# Reshaping a minibinder against a YdhG-like protein

The target is a YdhG-like domain-containing protein from Anaeromyxobacter, and the sequence used may be one domain of it.

Target sequence: MATKTMKRIRQTTQSRGTVETKPAGKPAAKEGRPPKTPANEAERTDIQEQVERSRETVLRLIKDAGLKVERKTSWHKVAGKEKRRLYVGVKSPQVHLSGFELKHGGVEPISEADAKRRHLGSVRGILWLDRQTDAIIRDVVRAAVAELR

The 68-residue starting minibinder: MDFKELEKVEREYLKLVRESKDKEEIYYLKEEVDWMIEYYKRIAVNEEDREIIRWLERLYRKLERLAQ

In silico complex, binder last:
Amino acid sequence: MATKTMKRIRQTTQSRGTVETKPAGKPAAKEGRPPKTPANEAERTDIQEQVERSRETVLRLIKDAGLKVERKTSWHKVAGKEKRRLYVGVKSPQVHLSGFELKHGGVEPISEADAKRRHLGSVRGILWLDRQTDAIIRDVVRAAVAELR
Amino acid sequence: MDFKELEKVEREYLKLVRESKDKEEIYYLKEEVDWMIEYYKRIAVNEEDREIIRWLERLYRKLERLAQ
């Protein structure tokens, strides 16, 4: 019974047979928090500030991972390996995941057919900063930057 | 975003649409403006916000015409 050396891996992966056993539980919702409708200017401002703080967090995590952020007119562009990219909205509360799929409940999946119809190119997922908790946003971004590195 | 910033955004977006031959880039700009309209409709609380929405709606129509 010779055990082939599988992986000189120090990450916490043990990829044998675990992939097929994923429980069939309810798919993770793409919405962490429902969008709020402000009742007044103060609440509107609070919502806008929260989105801005989340965007700042996203950009900081990307930069801390050693990736370069190029500010364009409407989006921050982050290029990674193998044409994988992130786009972070300058005004919009969106992060687009382009050139790769990320299976995460905080990510709205975009099929190849839908992307073609909407002219989104290689975008395969959207993280909505106004619909997810801070914990989910951080978790998704960390996973996404790992795909670009 | 105030009206001065919106004017700058409009000029830059219209310039990109006129100069770009990349249909995906043009559609992406339209998608961004469409999202801004949807977002501001959800958070609008005063007449200035509604004027921003109307401006963005006009911008979207200009982008559609130029993208044809």

The target site spans strand residues such as W75, Y87 and H96, a helical stretch from E41 to V51, and neighboring loops. All structures and binding outcomes here were computed, not measured. Each variant was made from the working design, the best binder up to that point, and every changed position belongs to the binder.

## 1. E31L and K62E

The first variant changed E to L at position 31 in helix 2 and K to E at position 62 in helix 3. The starting binder had no reliable placement on the target, so neither old residue had assignable contacts. The pair shifted predicted binding very favorably and became the working design.

L31 lightly touched target W75, H96 and L120, while E62 had no steady partner. Leucine plausibly suited this largely nonpolar patch better than a charged glutamate, although the changes were not separated.

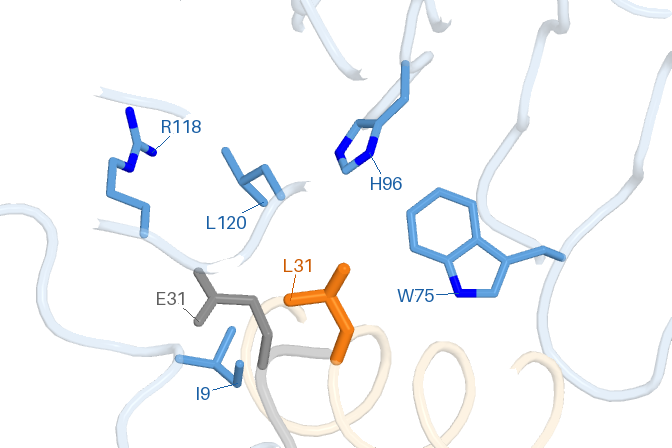
E31L near target W75, H96 and L120, with the old side chain gray, the new one orange and target residues blue. Here and below, any dashes link polar atoms that lie close in one sampled model; the text counts only contacts that most of the models share.

## 2. L31E and D34N

Next came L to E at position 31, which had grazed that patch, and D to N at position 34, which had no steady contact. The predicted affinity trailed the working design's by far.

E31 only brushed target R118, N34 found no partner, and binder E32 and M36 lost their contacts with target S92. This supported a nonpolar preference at 31 without excluding an effect of N34.

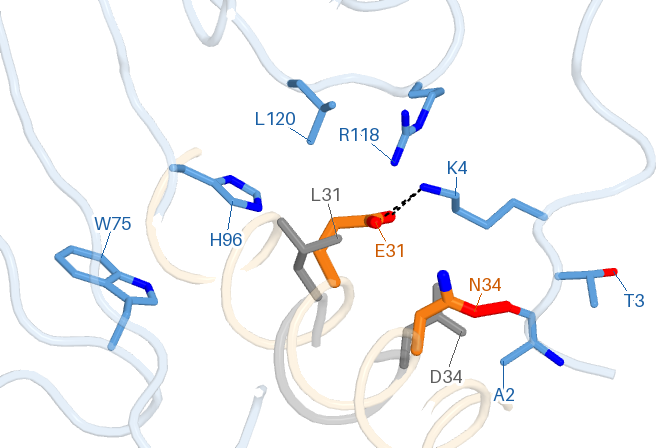
L31E and D34N with target W75, H96, R118 and L120.

## 3. Y13D and Y40S

This variant changed Y to D at position 13 in helix 1, which had packed against target T73 and S74, and Y to S at position 40, which had grazed target Q48. Put simply, the binder was predicted to stick much less tightly.

It no longer had a reliable placement. Replacing broad rings with short polar groups probably removed useful packing surface.

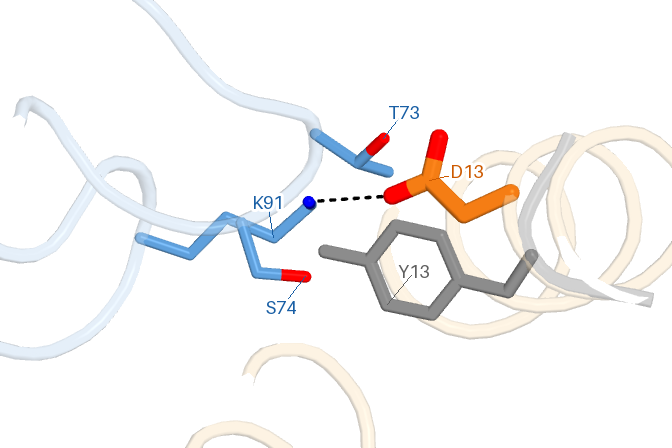
Y13D with target T73, S74 and K91.

## 4. I37T and D49S

The changes were I to T at position 37, which had no steady target contact, and D to S at position 49 in helix 3, which had formed a salt bridge with target R44. Afterward, the predicted affinity was far lower.

Again the placement was uncertain. Serine cannot supply the charge that paired with arginine, though threonine may also have weakened the binder's own helix.

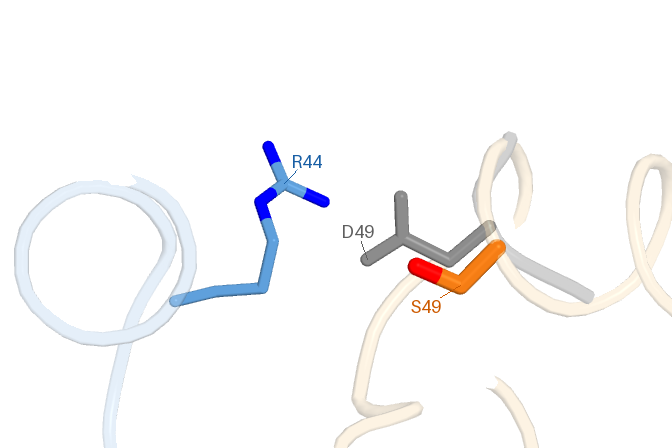
D49S beside target R44, with the variant laid onto the earlier design's pose.

## 5. K30N and E38Q

Helix 2 received K to N at position 30, previously without a steady partner, and E to Q at position 38, which had brushed target R10. Against the working design, this variant was predicted to bind more weakly.

Neither new residue held a target contact, so the contacts explained little.

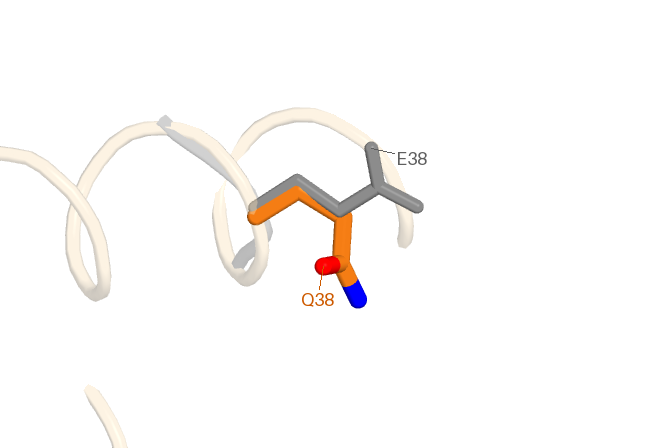
E38Q, with the old binder laid onto the new pose and no target residue close enough to draw.

## 6. D34E and Y39L

This variant paired D to E at position 34, which had no steady contact, with Y to L at position 39, which had packed against target P93 and D130. The pair was predicted to be strongly affinity-reducing.

E34 stayed unengaged and L39 only grazed target D130. Binder E32 gained packing against target K91, but binder M36 left target S92. Leucine probably lacked tyrosine's reach and flat face.

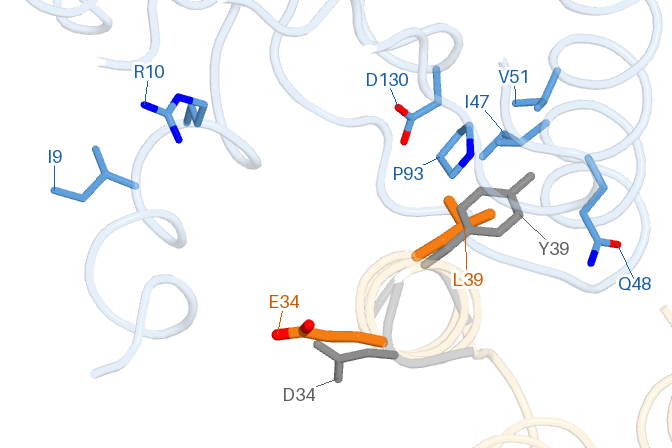
Y39L and D34E with target V51, P93 and D130.

## 7. R42A and Y60M

Here R to A at position 42 accompanied Y to M at position 60. R42 had formed a salt bridge with target D130, despite the nearby positive charge of target R131, and Y60 had brushed target K7. Predicted binding shifted very unfavorably.

The binder moved, leaving A42 grazing target T37 and M60 unengaged. Packing by binder M36, Y39 and I43 was also lost, suggesting that the salt bridge had helped position helix 2.

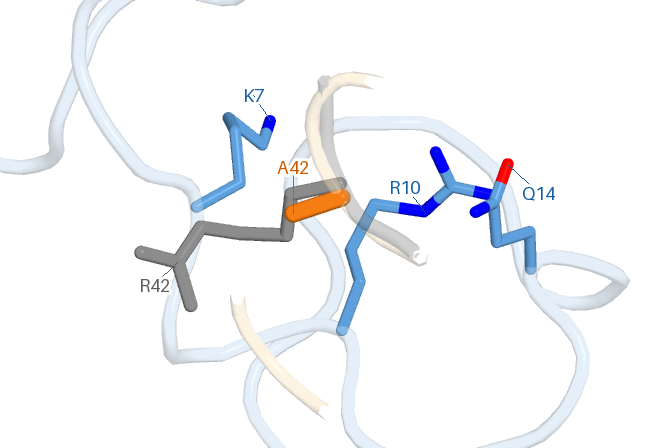
R42A with target K7, R10 and Q14, the old binder laid onto the new pose.

## 8. L16V and Y28R

The changes were L to V at position 16, which had packed against target T73, and Y to R at position 28. Y28 had packed against target W75 and Y87 and made a backbone hydrogen bond to W75. The predicted affinity exceeded the working design's, and both changes were carried forward.

V16 and R28 kept those contacts, and R28 added a hydrogen bond to target H96. Arginine can lie along aromatic rings while donating hydrogen bonds, a plausible but unisolated source of the gain.

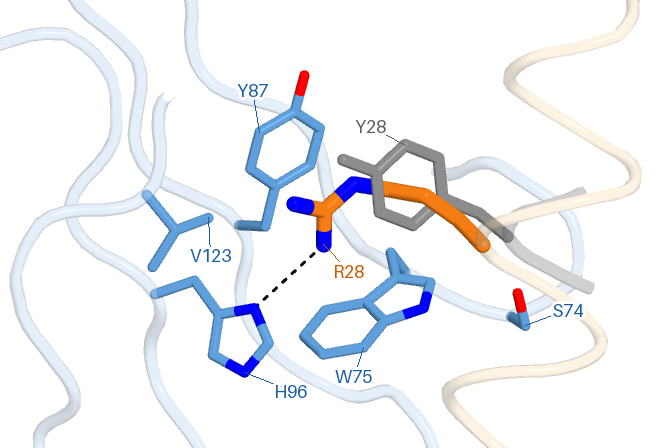
Y28R with target W75, Y87 and H96.

## 9. R28F and Y39L

This variant changed R to F at position 28, with the contacts just described, and Y to L at position 39, which by then packed against target V51, P93 and D130. The binder was predicted to stick far less tightly.

In a shifted pose, F28 packed against target W75 and H96 without hydrogen bonds, and L39 merely brushed target I47 and Q48. Since Y39L had already accompanied a large drop, phenylalanine's share was unclear.

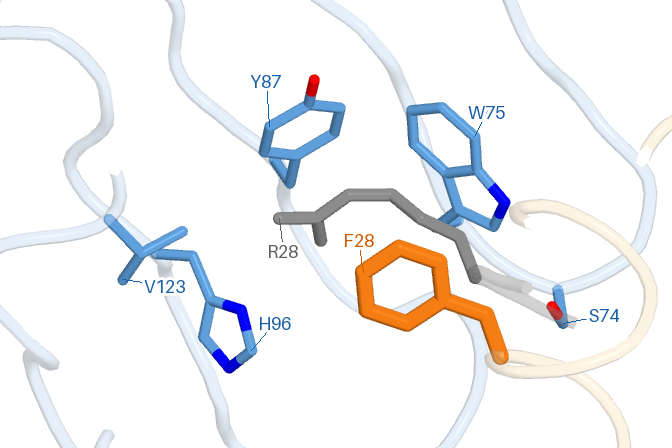
R28F with target W75, Y87 and H96.

## 10. E5K and E32V

Next were E to K at position 5, which had formed a salt bridge with target K91, and E to V at position 32. E32 had packed against target S74, W75 and S92, and hydrogen-bonded to the S92 side chain and the backbone of target V90, K91 and S92. The predicted affinity was much lower afterward.

The binder shifted, K5 had no steady partner, and V32 kept only the packing against target S74 and W75. A carboxylate suits a loop offering backbone NH groups, and valine's inability to accept those bonds probably mattered.

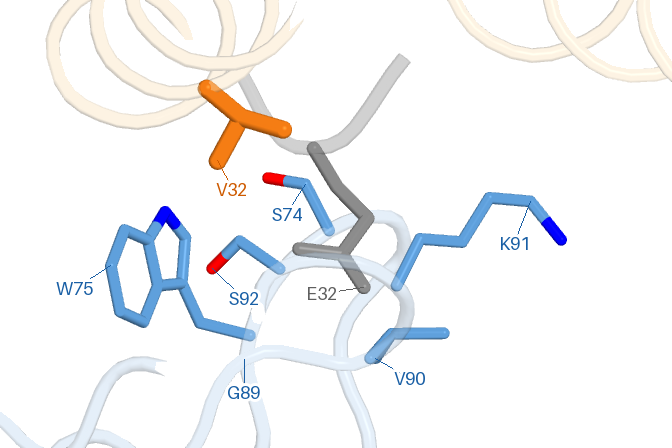
E32V with target W75, V90, K91 and S92.

## 11. E5Y and Y13W

Helix 1 received E to Y at position 5, the partner of target K91, and Y to W at position 13, which had rested on target T73 and S74. Compared with the working design, predicted binding was far weaker.

Y5 packed against target K91 without a salt bridge, and W13 kept only target T73. The pose shifted and binder E32 lost its bond to target V90, so the added bulk may have disturbed the fit.

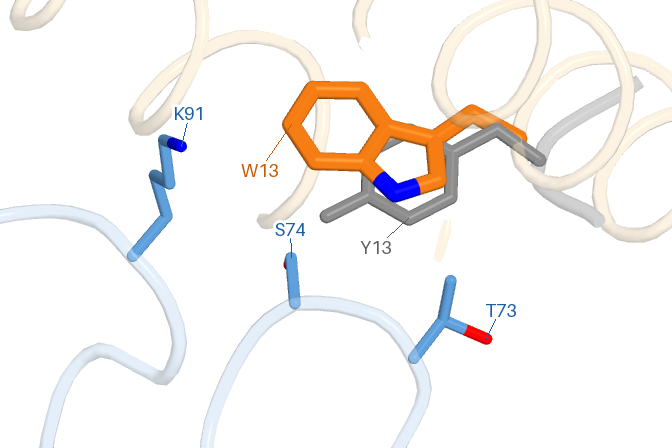
Y13W with target T73, S74 and K91.

## 12. L29R and V45L

This variant changed L to R at position 29, which had grazed target S74, and V to L at position 45, a loop residue packed against target P38, N40, E41 and R44. The pair was strongly affinity-reducing in the prediction.

R29 hydrogen-bonded to target T73, but L45 kept only target N40 and E41. The binder moved, and its V16, Y27 and E32 lost contacts. The new bond apparently did not repay the disruption.

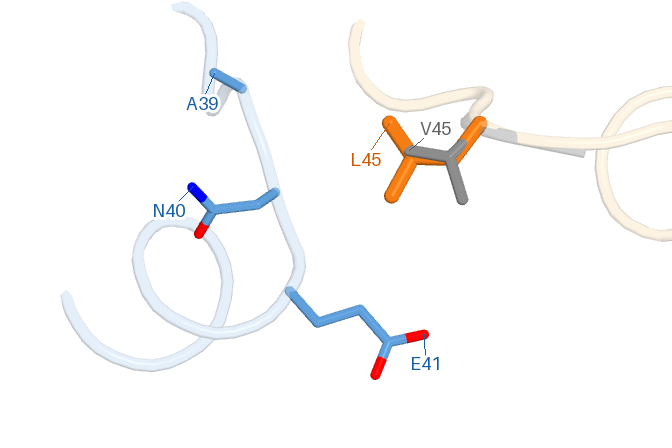
V45L with target A39, N40 and E41, the old binder laid onto the new pose.

## 13. R42H and E64S

The changes were R to H at position 42, the partner of target D130, and E to S at position 64, which had no steady contact. Together they shifted predicted binding unfavorably.

In an altered pose, H42 hydrogen-bonded to target T37 and the backbone of target P35, while S64 stayed unengaged. Shorter and mostly neutral, histidine was probably a poor substitute opposite an aspartate.

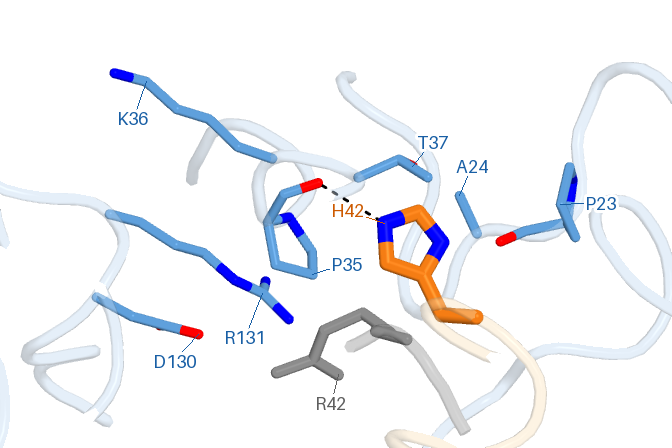
R42H with target P35, T37, D130 and R131.

## 14. Y27F and W35G

Helix 2 received Y to F at position 27, which had packed against target H119 and hydrogen-bonded to its backbone, and W to G at position 35, which had packed against target Q94 and W128. The predicted affinity far exceeded the working design's, and this variant replaced it.

F27 packed against target H119 and L120, while G35 lightly touched target S92, P93, Q94 and W128. Binder V9 gained packing against target K91, and binder L31 gained packing against target H96 and a backbone hydrogen bond to target Q94. Removing tryptophan may have let the helix settle closer, despite glycine's usual cost to helices, but F27 could also have contributed.

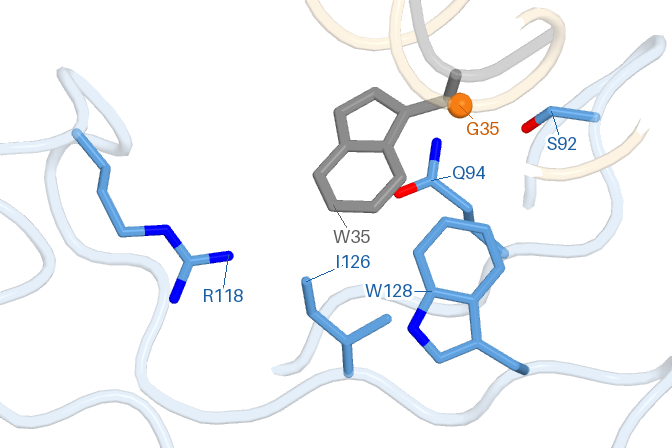
W35G with target S92, Q94 and W128.

## 15. V9A and E24D

This variant changed V to A at position 9, which had packed against target K91, and E to D at position 24, which had a salt bridge with target K77 and a hydrogen bond to target Y87. The binder was predicted to stick about as before, and the working design stayed.

A9 still met target K91, whereas the shorter D24 lost both partners. Those polar contacts seemed to add little, perhaps because water competes for them.

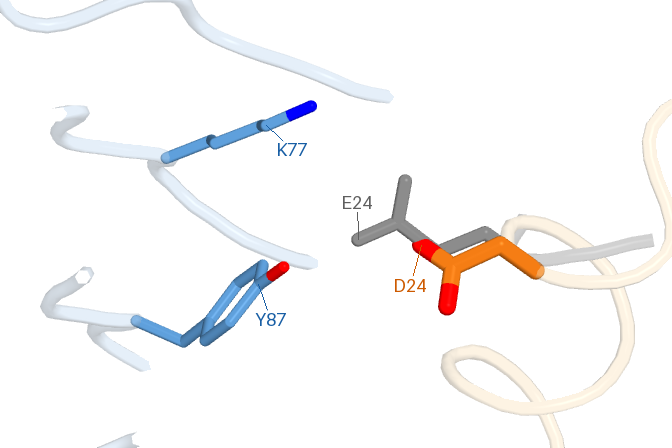
E24D with target K77 and Y87.

## 16. M1T and Y39V

Next came M to T at position 1, which had brushed target Q48, and Y to V at position 39, which had packed against target V51, P93 and D130. The predicted affinity was lower afterward.

T1 had no steady contact and V39 reached only target P93. Binder E5 and N46 also lost their links to target K91 and E41, respectively. Like leucine, valine probably covered too little surface.

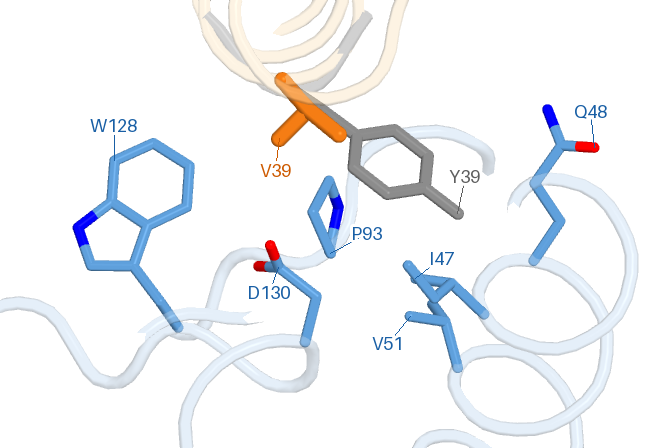
Y39V with target V51, P93 and D130.

## 17. L29M and D34T

The changes were L to M at position 29, by then packed against target T73, and D to T at position 34, which had grazed target T3. Variant and working design were predicted to bind about equally, and neither change was kept.

M29 preserved the packing, as a similar nonpolar side chain might, and T34 had no steady partner. New packing between binder L31 and target L120 brought no clear gain.

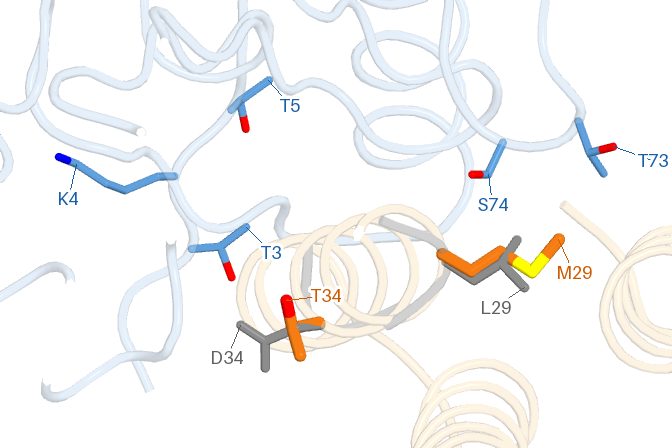
L29M and D34T with target T3, T73 and S74.

## 18. E12M and K41R

This variant changed E to M at position 12 and K to R at position 41, which had lightly touched target T73 and K4, respectively. The pair was roughly affinity-neutral in the prediction and was not adopted.

M12 packed against target T73 and R41 had no steady contact. Extra packing there apparently offered little.

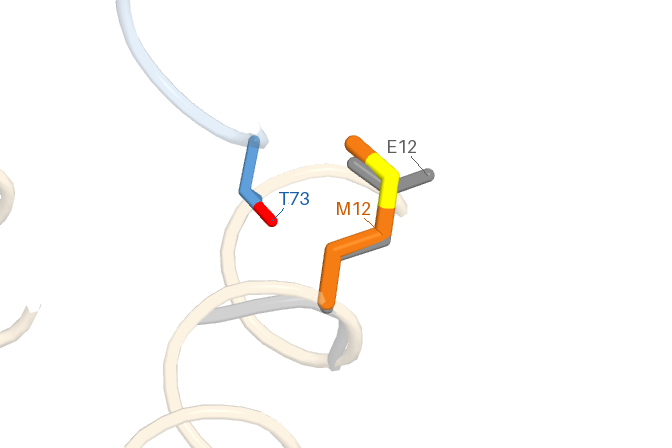
E12M beside target T73.

## What the predictions favor

The best design was variant 14, carrying L16V, Y27F, Y28R, E31L, W35G and K62E. It had a confidently modelled interface and far better predicted binding than the start.

Its sequence: MDFKELEKVEREYLKVVRESKDKEEIFRLKLEVDGMIEYYKRIAVNEEDREIIRWLERLYRELERLAQ

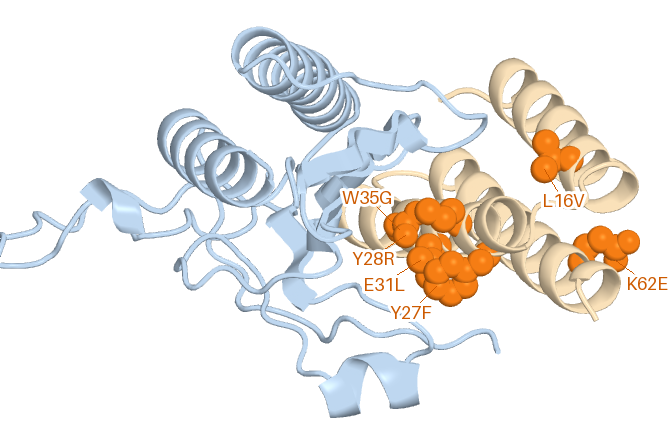
The final complex, with the target pale blue, the binder pale orange and side chains that differ from the start as orange spheres.

Because changes came in pairs, each preference remains an inference. The predictions favor an interface centered on binder helix 2, with phenylalanine at 27 against target H119 and L120, arginine at 28 against target W75, Y87 and H96, and leucine at 31 beside target H96. They also favor glutamate at 32 bonding to the target's V90–S92 loop, minimal bulk at 35, and tyrosine at 39 spanning target V51, P93 and D130.

Around this center, they favor salt bridges from binder E5, R42 and D49 to target K91, D130 and R44, respectively, with packing from binder Y13, M36, I43 and V45. Binder positions 9, 12, 24 and 41 appeared more forgiving. The predictions argue against charge at 31, smaller side chains at 39, larger ones at 13 or 45, and giving up those salt bridges or the hydrogen bonds of binder E32.